Interviewer: The target is BolA-like protein 3: MRSIFFRNKQLPWLLQRSQYTTEDKTEGEQRLLQILREKFPGLSAVHVEDVSGGCGSMYDVQIEAEEFRGKRTVMQHRMVNEALKCEIENMHGLRISTSVPDTSS

The starting nanobody, numbered sequentially, is: EVQLVESGGGLVQPGGSLRLSCVGSGRTDLISTQGWYRQAPGQEPEFLARIMRYDRTRYADSVKGRFTISRDLAKSTVYLQMDYLKPEDTAVYYCNAWVRFKFRYAWGQGTQVTVSS

Predicted starting complex, target first:
């Protein structure tokens, strides 16, 4: 086990921890995050927020994934809708924002 | 660009209280949900509290009833009121915020809280 001292680079590790398995997310948010991580193994960032005041009926999804490279925004959003299609049946609304990771990193 | 700076940490006796502040600067209009975490040496980071849209809050069970998150949107500042502090609360405390359309969390550099007699 080796300690790596990346002074300004601990933040990505902390972000991954808080995104995956923390009490800071509702059960609905955690379920959507799990599905997105499974369906998009190339994702580099993801945020799911219940915007319905806690009812679980409206979500804002922001996702950055390599799978979106070379696709127009409509197709990127369709990919997210398809990944979440079983969950969407119980929603009144879903806002999707997509991005492609920077190639320089 | 969004920057977060924590303050208010220090040395306090068991049973005491501290109020932490997290001041945002830069493109604070992009800041959405905000939270507090802590990390003690050799431990995994621990979620403490989050404040969401409509000022909805969530707390970790370990701090529920003792810690209170709040914010002042006009000052771009999030607070963590910590009461009935215990030695187990000794850690570096971090705030974060999701930065809309940048697809990243912004994190502060942390503030040390030490609970000891």
């Amino acid at each position: 086990m080796r300690s790596i001292f990346f002074r300004n680079k601990q933040l990505p590790w902390l972000l991954q921890r808080s995104q995956y398995t923390t009490e800071d997310k509702t059960e609905g948010e955690q379920r959507l995050l799990q599905i997105l991580r499974e369906k998009f193994p190339g994702l580099s960032a993801v945020h799911v927020e219940d915007v319905s005041g806690g009812c679980g009926s409206m979500y804002d999804v922001q996702i950055e994934a390599e799978e979106f490279r070379g696709k127009r925004t409509v197709m990127q959003h369709r990919m997210v809708n398809e990944a979440l299609k079983c969950e969407i049946e119980n929603m009144h609304g879903l806002r999707i924002s997509t991005s492609v990771p920077d190639t320089s990193s | 660009e969004v920057q977060l700076v924590e303050s208010g940490g220090g040395l306090v006796q068991p049973g005491g209280s501290l109020r932490l502040s997290c001041v945002g600067s830069g493109r604070t209009d992009l800041i959405s949900t905000q939270g507090w975490y802590r990390q003690a040496p050799g431990q995994e980071p621990e979620f403490l509290a989050r404040i969401m849209r409509y000022d909805r809050t969530r707390y970790a069970d370990s701090v529920k009833g003792r810690f209170t998150i709040s914010r002042d949107l006009a000052k771009s500042t999030v607070y963590l009121q910590m009461d009935y502090l215990k030695p187990e609360d000794t850690a570096v405390y971090y705030c974060n915020a999701w930065v809309r359309f940048k697809f990243r969390y912004a994190w502060g550099q942390g503030t040390q809280v030490t609970v000891s007699s």

Designer: All structures and outcomes here are computed predictions about the interface, not measurements.

Interviewer: What does Arg50Trp in the binder's CDR2 do?

Designer: Predicted affinity falls. Tryptophan rests against target Asp24 but cannot keep arginine's salt bridge to it. That loss may matter here, though several other contacts also go. The starting design remains the parent.

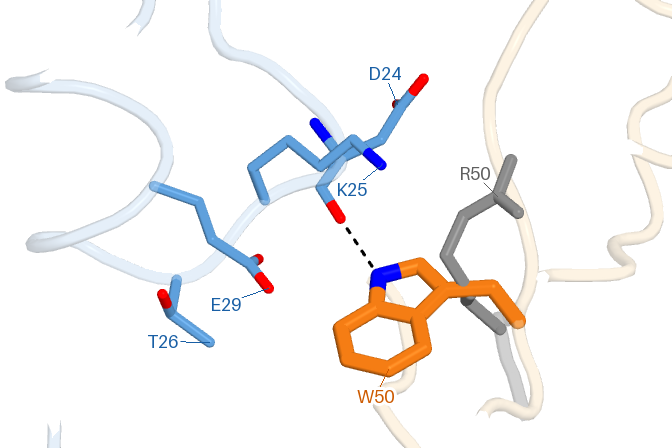
Arg50Trp near target Asp24, with the old side chain gray, the new one orange and target residues blue. The close-ups each come from a single predicted structure, whose polar contacts are dashed; the text goes by what most predictions agree on, which may be fewer bonds.

Interviewer: And Met52Lys, in the same loop?

Designer: Predicted binding holds level, so the parent stays. Methionine has no stable contact, whereas lysine pairs with target Glu29 and lies against Glu49. The complementary charge brings no evident gain alone.

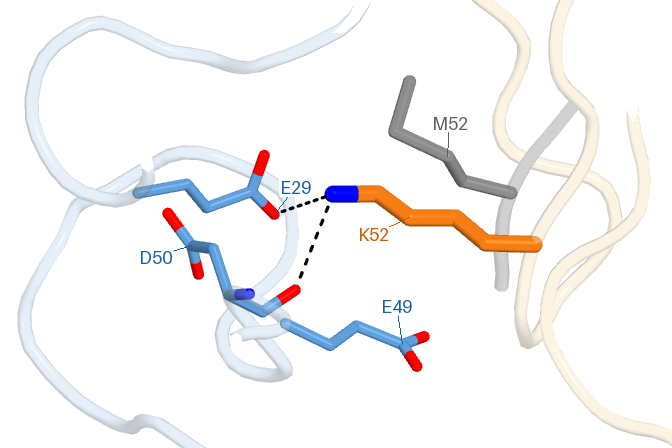
Met52Lys with target Glu29, Glu49 and Asp50.

Interviewer: What about Phe101Leu in CDR3?

Designer: The variant is about as likely to bind, by the model, and is not kept. Phenylalanine only grazes target Gln62, so leucine, which makes no lasting contact, probably has little to lose.

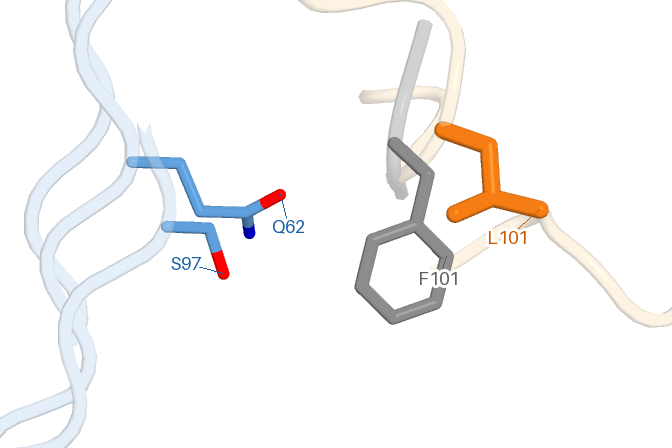
Phe101Leu with target Gln62 and Ser97.

Interviewer: Suppose we combine Thr33Arg/Arg56Tyr/Arg58Thr.

Designer: Predicted affinity is essentially unchanged, as is the parent. In CDR1, Arg33 pairs with target Glu29 but approaches the positive Lys25. In CDR2, Tyr56 lies over target Gly53 and Gly54, while both replaced arginines' backbone hydrogen bonds disappear. Gains and losses may cancel.

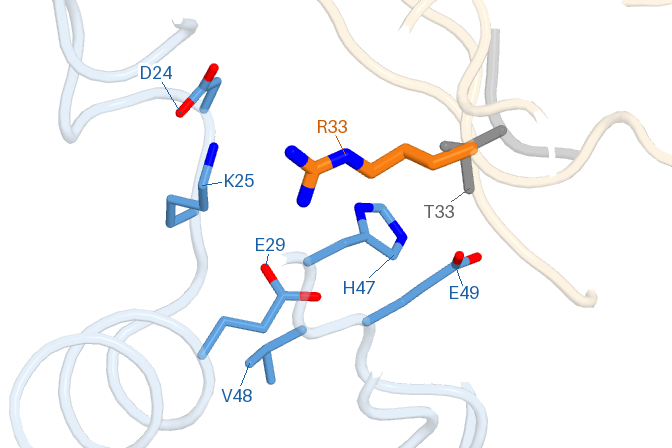
Thr33Arg with target Lys25, Glu29, His47 and Glu49.

Interviewer: How does Lys102Asp in CDR3 fare?

Designer: It is predicted to bind better and becomes the parent. Neither residue holds a steady contact, so the effect looks indirect. The binder repositions: its Ser32 hydrogen-bonds to target Glu49, its Phe101 meets Ser97, and its Arg53 moves away from the like-charged Arg95.

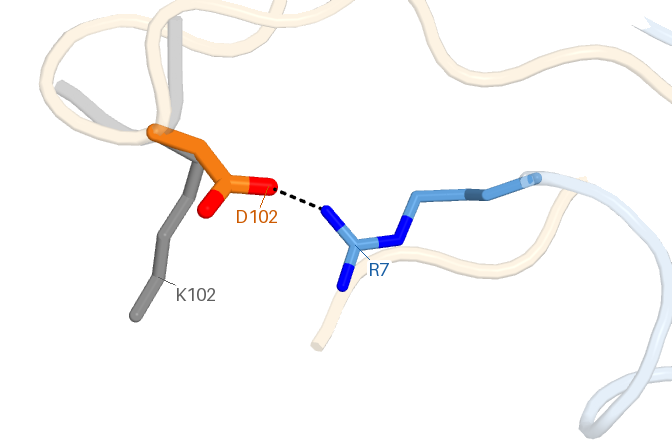
Lys102Asp with target Arg7.

Interviewer: What happens with Arg56Asn?

Designer: Predicted binding is similar, and we keep the parent. Asparagine still touches target Gly53 without arginine's backbone hydrogen bond, suggesting that bond is dispensable. Binder Arg104 also loses its salt bridge to target Glu64.

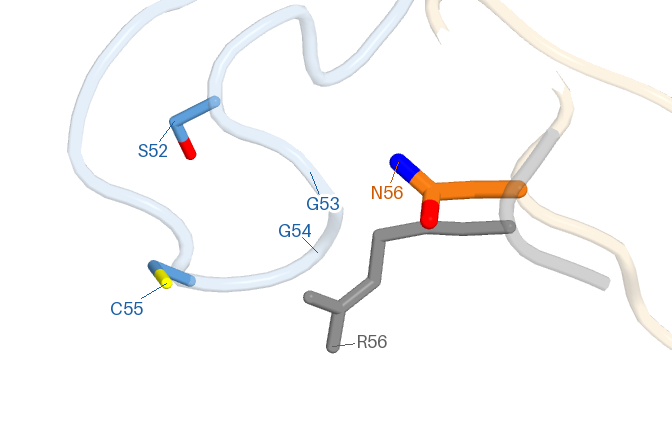
Arg56Asn beside target Gly53 and Gly54.

Interviewer: And Arg104Lys in CDR3?

Designer: The model makes it less likely to bind, so it is dropped. Lysine keeps the charge but not the pairing with target Glu64. The previous variant loses that bridge harmlessly, so the shifted pose, returning binder Arg53 toward target Arg95, may contribute.

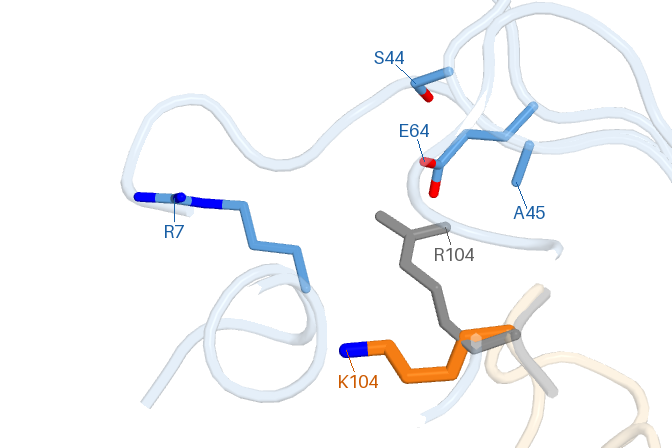
Arg104Lys with target Arg7 and Glu64.

Interviewer: What comes of Ile31Leu/Arg100Tyr/Phe101Gly?

Designer: Predicted affinity drops, and the parent stands. Position 31 in CDR1 makes no stable contact either way. In CDR3, Tyr100 replaces a salt bridge to target Asp60 with a hydrogen bond, and Gly101 loses contact with target Gln62 and Ser97. Either could be costly.

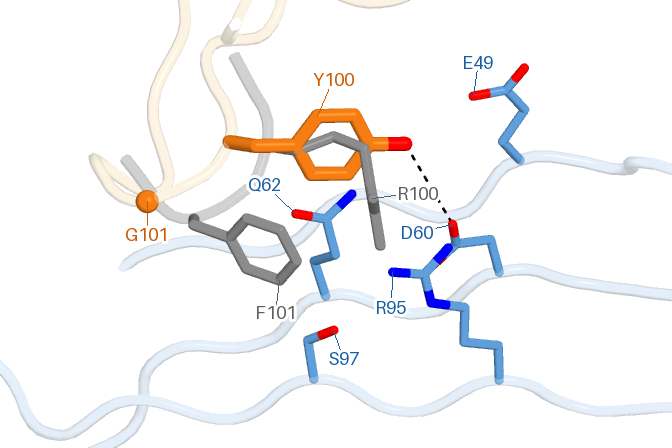
Arg100Tyr/Phe101Gly with target Asp60, Gln62, Arg95 and Ser97.

Interviewer: How about Arg53Lys/Phe103Leu/Arg104Tyr?

Designer: This variant is predicted to bind worse and is set aside. Lys53 preserves contact with target Val51, but Tyr104 gives up the Glu64 bridge. Phe103 covers the target strands at Gln62 to Glu64 and Ser97 to Ser99, while leucine reaches only Gln62. That shrinkage is a plausible cause, though not isolated.

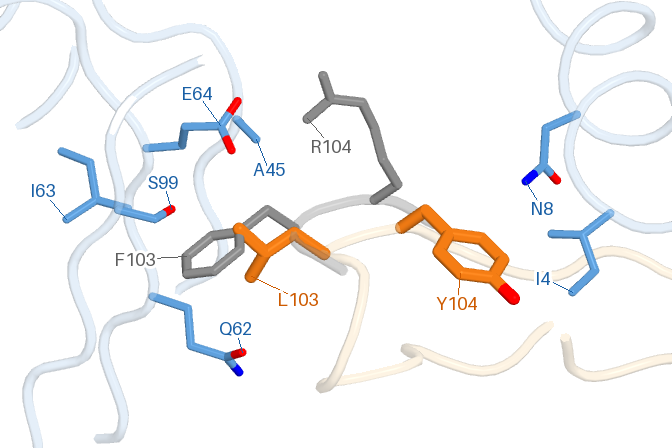
Phe103Leu/Arg104Tyr with target Asn8, Gln62, Glu64 and Ser99.

Interviewer: And Arg58Glu/Phe101Leu/Tyr105Phe?

Designer: Predicted affinity falls sharply, so the parent stays. The model cannot place this variant reliably, leaving only the old contacts as clues. Arg58 donates hydrogen bonds to the target backbone at Glu23 and Lys25, in an acidic loop that might repel glutamate. Tyr105 bonds to target Lys25 and His47, which phenylalanine cannot do without a hydroxyl.

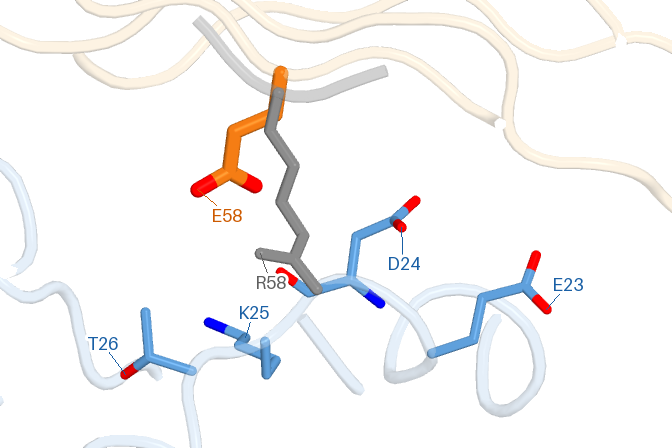
Arg58Glu with target Glu23, Asp24, Lys25 and Thr26.

Interviewer: What does Thr33Ser do?

Designer: It is less likely to bind, by the model, and is discarded. Threonine sits against target Glu49, whereas serine, a methyl group smaller, just brushes Glu49 and His47. Some bulk probably helps here.

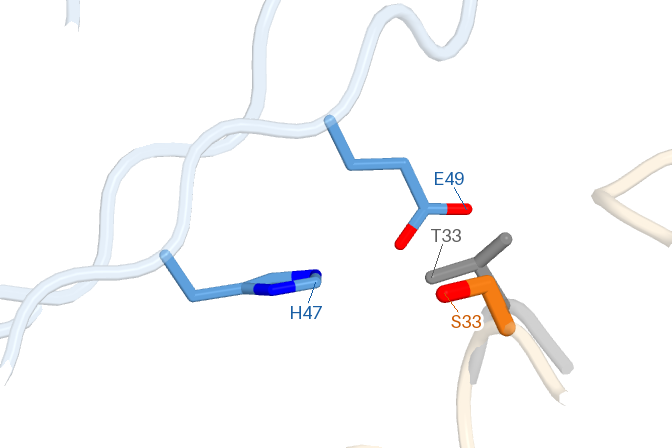
Thr33Ser with target His47 and Glu49.

Interviewer: What about Thr33Pro/Met52Lys/Arg56Glu?

Designer: Predicted affinity rises, making this the parent. Pro33 settles against target His47, Lys52 pairs with Glu29, and Glu56 still touches Gly53. As the pose moves, binder Arg53 gains salt bridges to target Glu49 and Asp60. Met52Lys alone was neutral earlier, and no single change can take the credit.

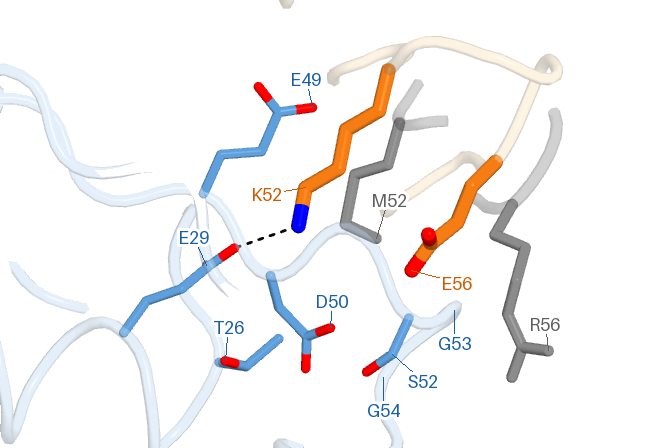
Met52Lys/Arg56Glu with target Glu29, Glu49, Asp50 and Gly53.

Interviewer: And Arg53Ser in CDR2?

Designer: Predicted binding barely moves, and the parent is retained. Serine loses both of those bridges but also ends the like-charge approach to target Arg95, which may offset the loss.

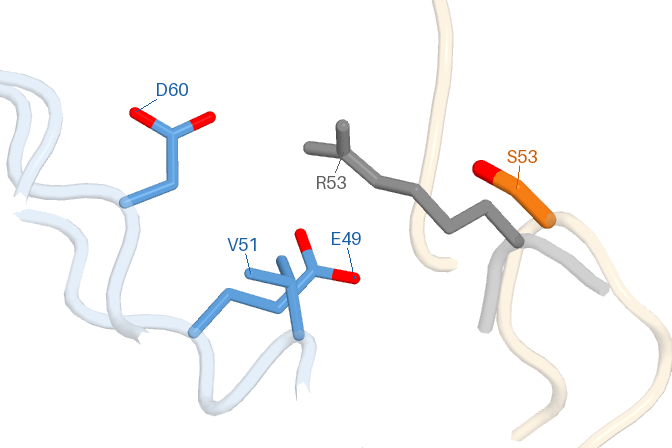
Arg53Ser with target Glu49, Val51 and Asp60.

Interviewer: How does Arg50Val/Lys52Arg/Arg100Met fare?

Designer: It is predicted to bind worse, so we pass over it. Val50 hardly reaches target Asp24, and Arg52 keeps the Glu29 bridge. Met100 loses arginine's salt bridge to target Asp60 and side-chain hydrogen bonds to Gln62 and Ser97. I suspect that loss, though the changes are not separated.

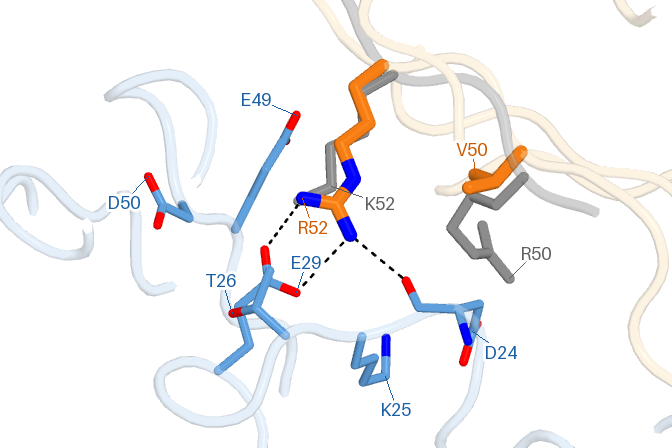
Arg50Val/Lys52Arg with target Asp24, Lys25 and Glu29.

Interviewer: What comes of Arg50Trp/Tyr54Ser/Phe103Trp?

Designer: The variant is more likely to bind, by the model, and becomes the parent. Trp50 lies against target Asp24 and Thr26 and hydrogen-bonds to the Asp24 backbone. Ser54 skims target Val51 and Gly53, and Trp103 covers the two strands, regaining Glu64.

Interviewer: How does that compare with Arg50Trp alone?

Designer: That earlier variant sacrifices a salt bridge. Here Arg50 already lacks it and sits near target Lys25, so replacing it may cost less. The other two changes could also account for the gain.

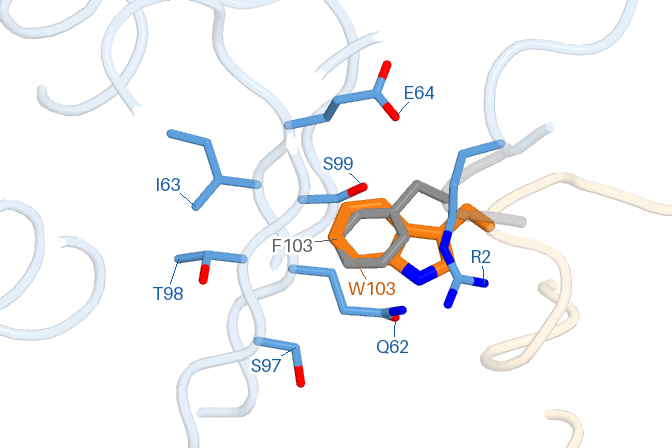
Phe103Trp with target Gln62 to Glu64 and Ser97 to Ser99.

Interviewer: What about Trp98His in CDR3?

Designer: Predicted affinity falls steeply, and the parent stays. Tryptophan both presses against and hydrogen-bonds to target His47 and Gln62. Histidine only touches His47, apparently too small to span the pair.

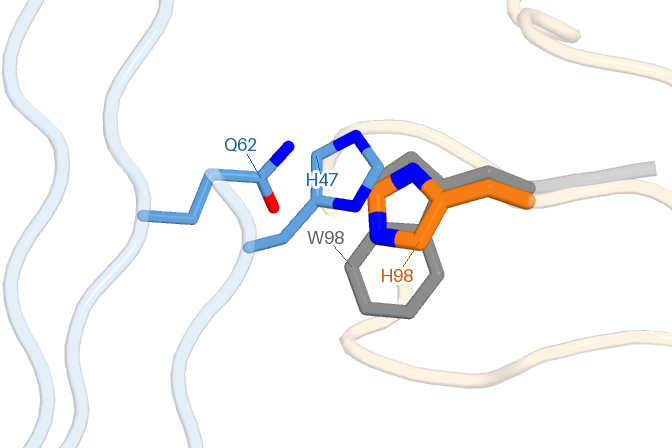
Trp98His with target His47 and Gln62.

Interviewer: And Ser54Ala/Arg104Thr/Tyr105Phe?

Designer: It is predicted to bind worse and is not kept. Positions 54 and 104 have little contact to lose in this parent. Phe105 still rests on target His47 but cannot hydrogen-bond to it, making the missing hydroxyl a reasonable suspect.

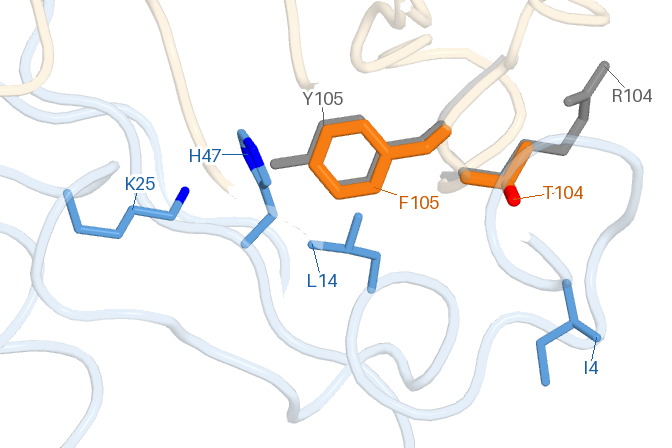
Arg104Thr/Tyr105Phe with target Leu14, Lys25 and His47.

Interviewer: What does Tyr105Gln do?

Designer: By the model, it is far less likely to bind, so the parent stands. Glutamine loses both the ring contact and the hydrogen bond with target His47, and binder Trp98 loses some contacts too. Polarity alone seems insufficient, and the two aromatic residues may support each other.

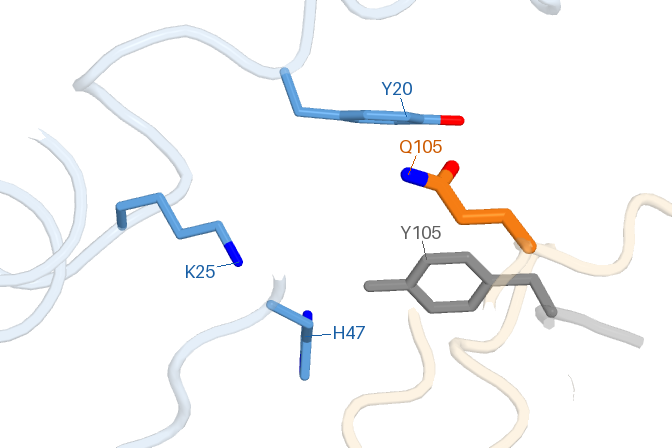
Tyr105Gln with target Tyr20, Lys25 and His47.

Interviewer: And Arg53Asn?

Designer: Predicted affinity stays about the same, and the change is not adopted. Arg53 no longer has a stable target contact in this parent, and asparagine makes none either.

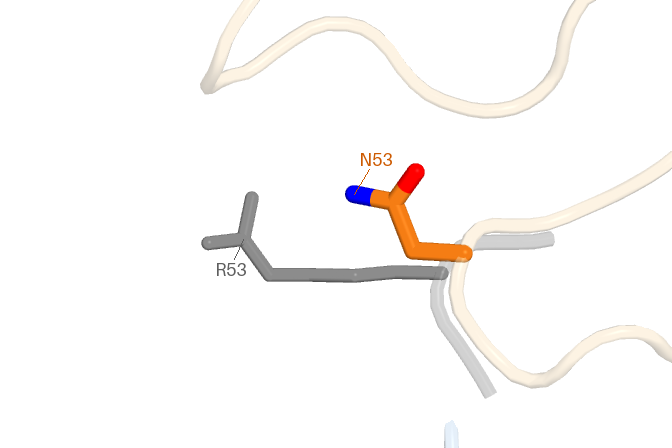
Arg53Asn, with no target residue near enough to draw.

Interviewer: Which design is best overall?

Designer: The one carrying Thr33Pro/Arg50Trp/Met52Lys/Tyr54Ser/Arg56Glu/Lys102Asp/Phe103Trp. It is predicted to bind far better than the start, with a confidently modelled interface.

Its sequence is: EVQLVESGGGLVQPGGSLRLSCVGSGRTDLISPQGWYRQAPGQEPEFLAWIKRSDETRYADSVKGRFTISRDLAKSTVYLQMDYLKPEDTAVYYCNAWVRFDWRYAWGQGTQVTVSS

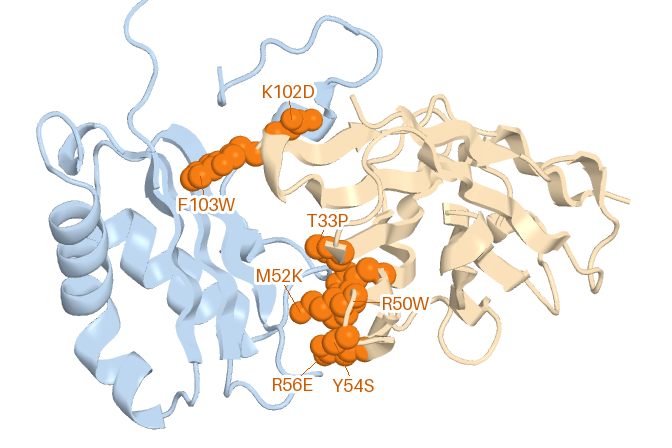
The final complex, with the target pale blue, the binder pale orange and changed side chains as orange spheres.

Interviewer: What does this target want from a binder?

Designer: The predictions favor large aromatic side chains in CDR3 against the target's strands. The clearest evidence is for binder Trp98, spanning target His47 and Gln62, and Tyr105, offering His47 a ring and a hydroxyl. Less directly, they favor a broad ring at binder position 103 and arginine at 100, reaching target Asp60, Gln62 and Ser97.

In CDR2, the favored design sets Trp50 and Arg58 against the target loop from Glu23 to Thr26, and Lys52 against Glu29, although Trp50 appears to depend on context. Aspartate is preferred over lysine at binder position 102, while 53 and 56 tolerate variety.

The predictions argue against shrinking the CDR3 aromatics at 98, 103 and 105, placing serine at 33, or judging a change by salt bridges alone.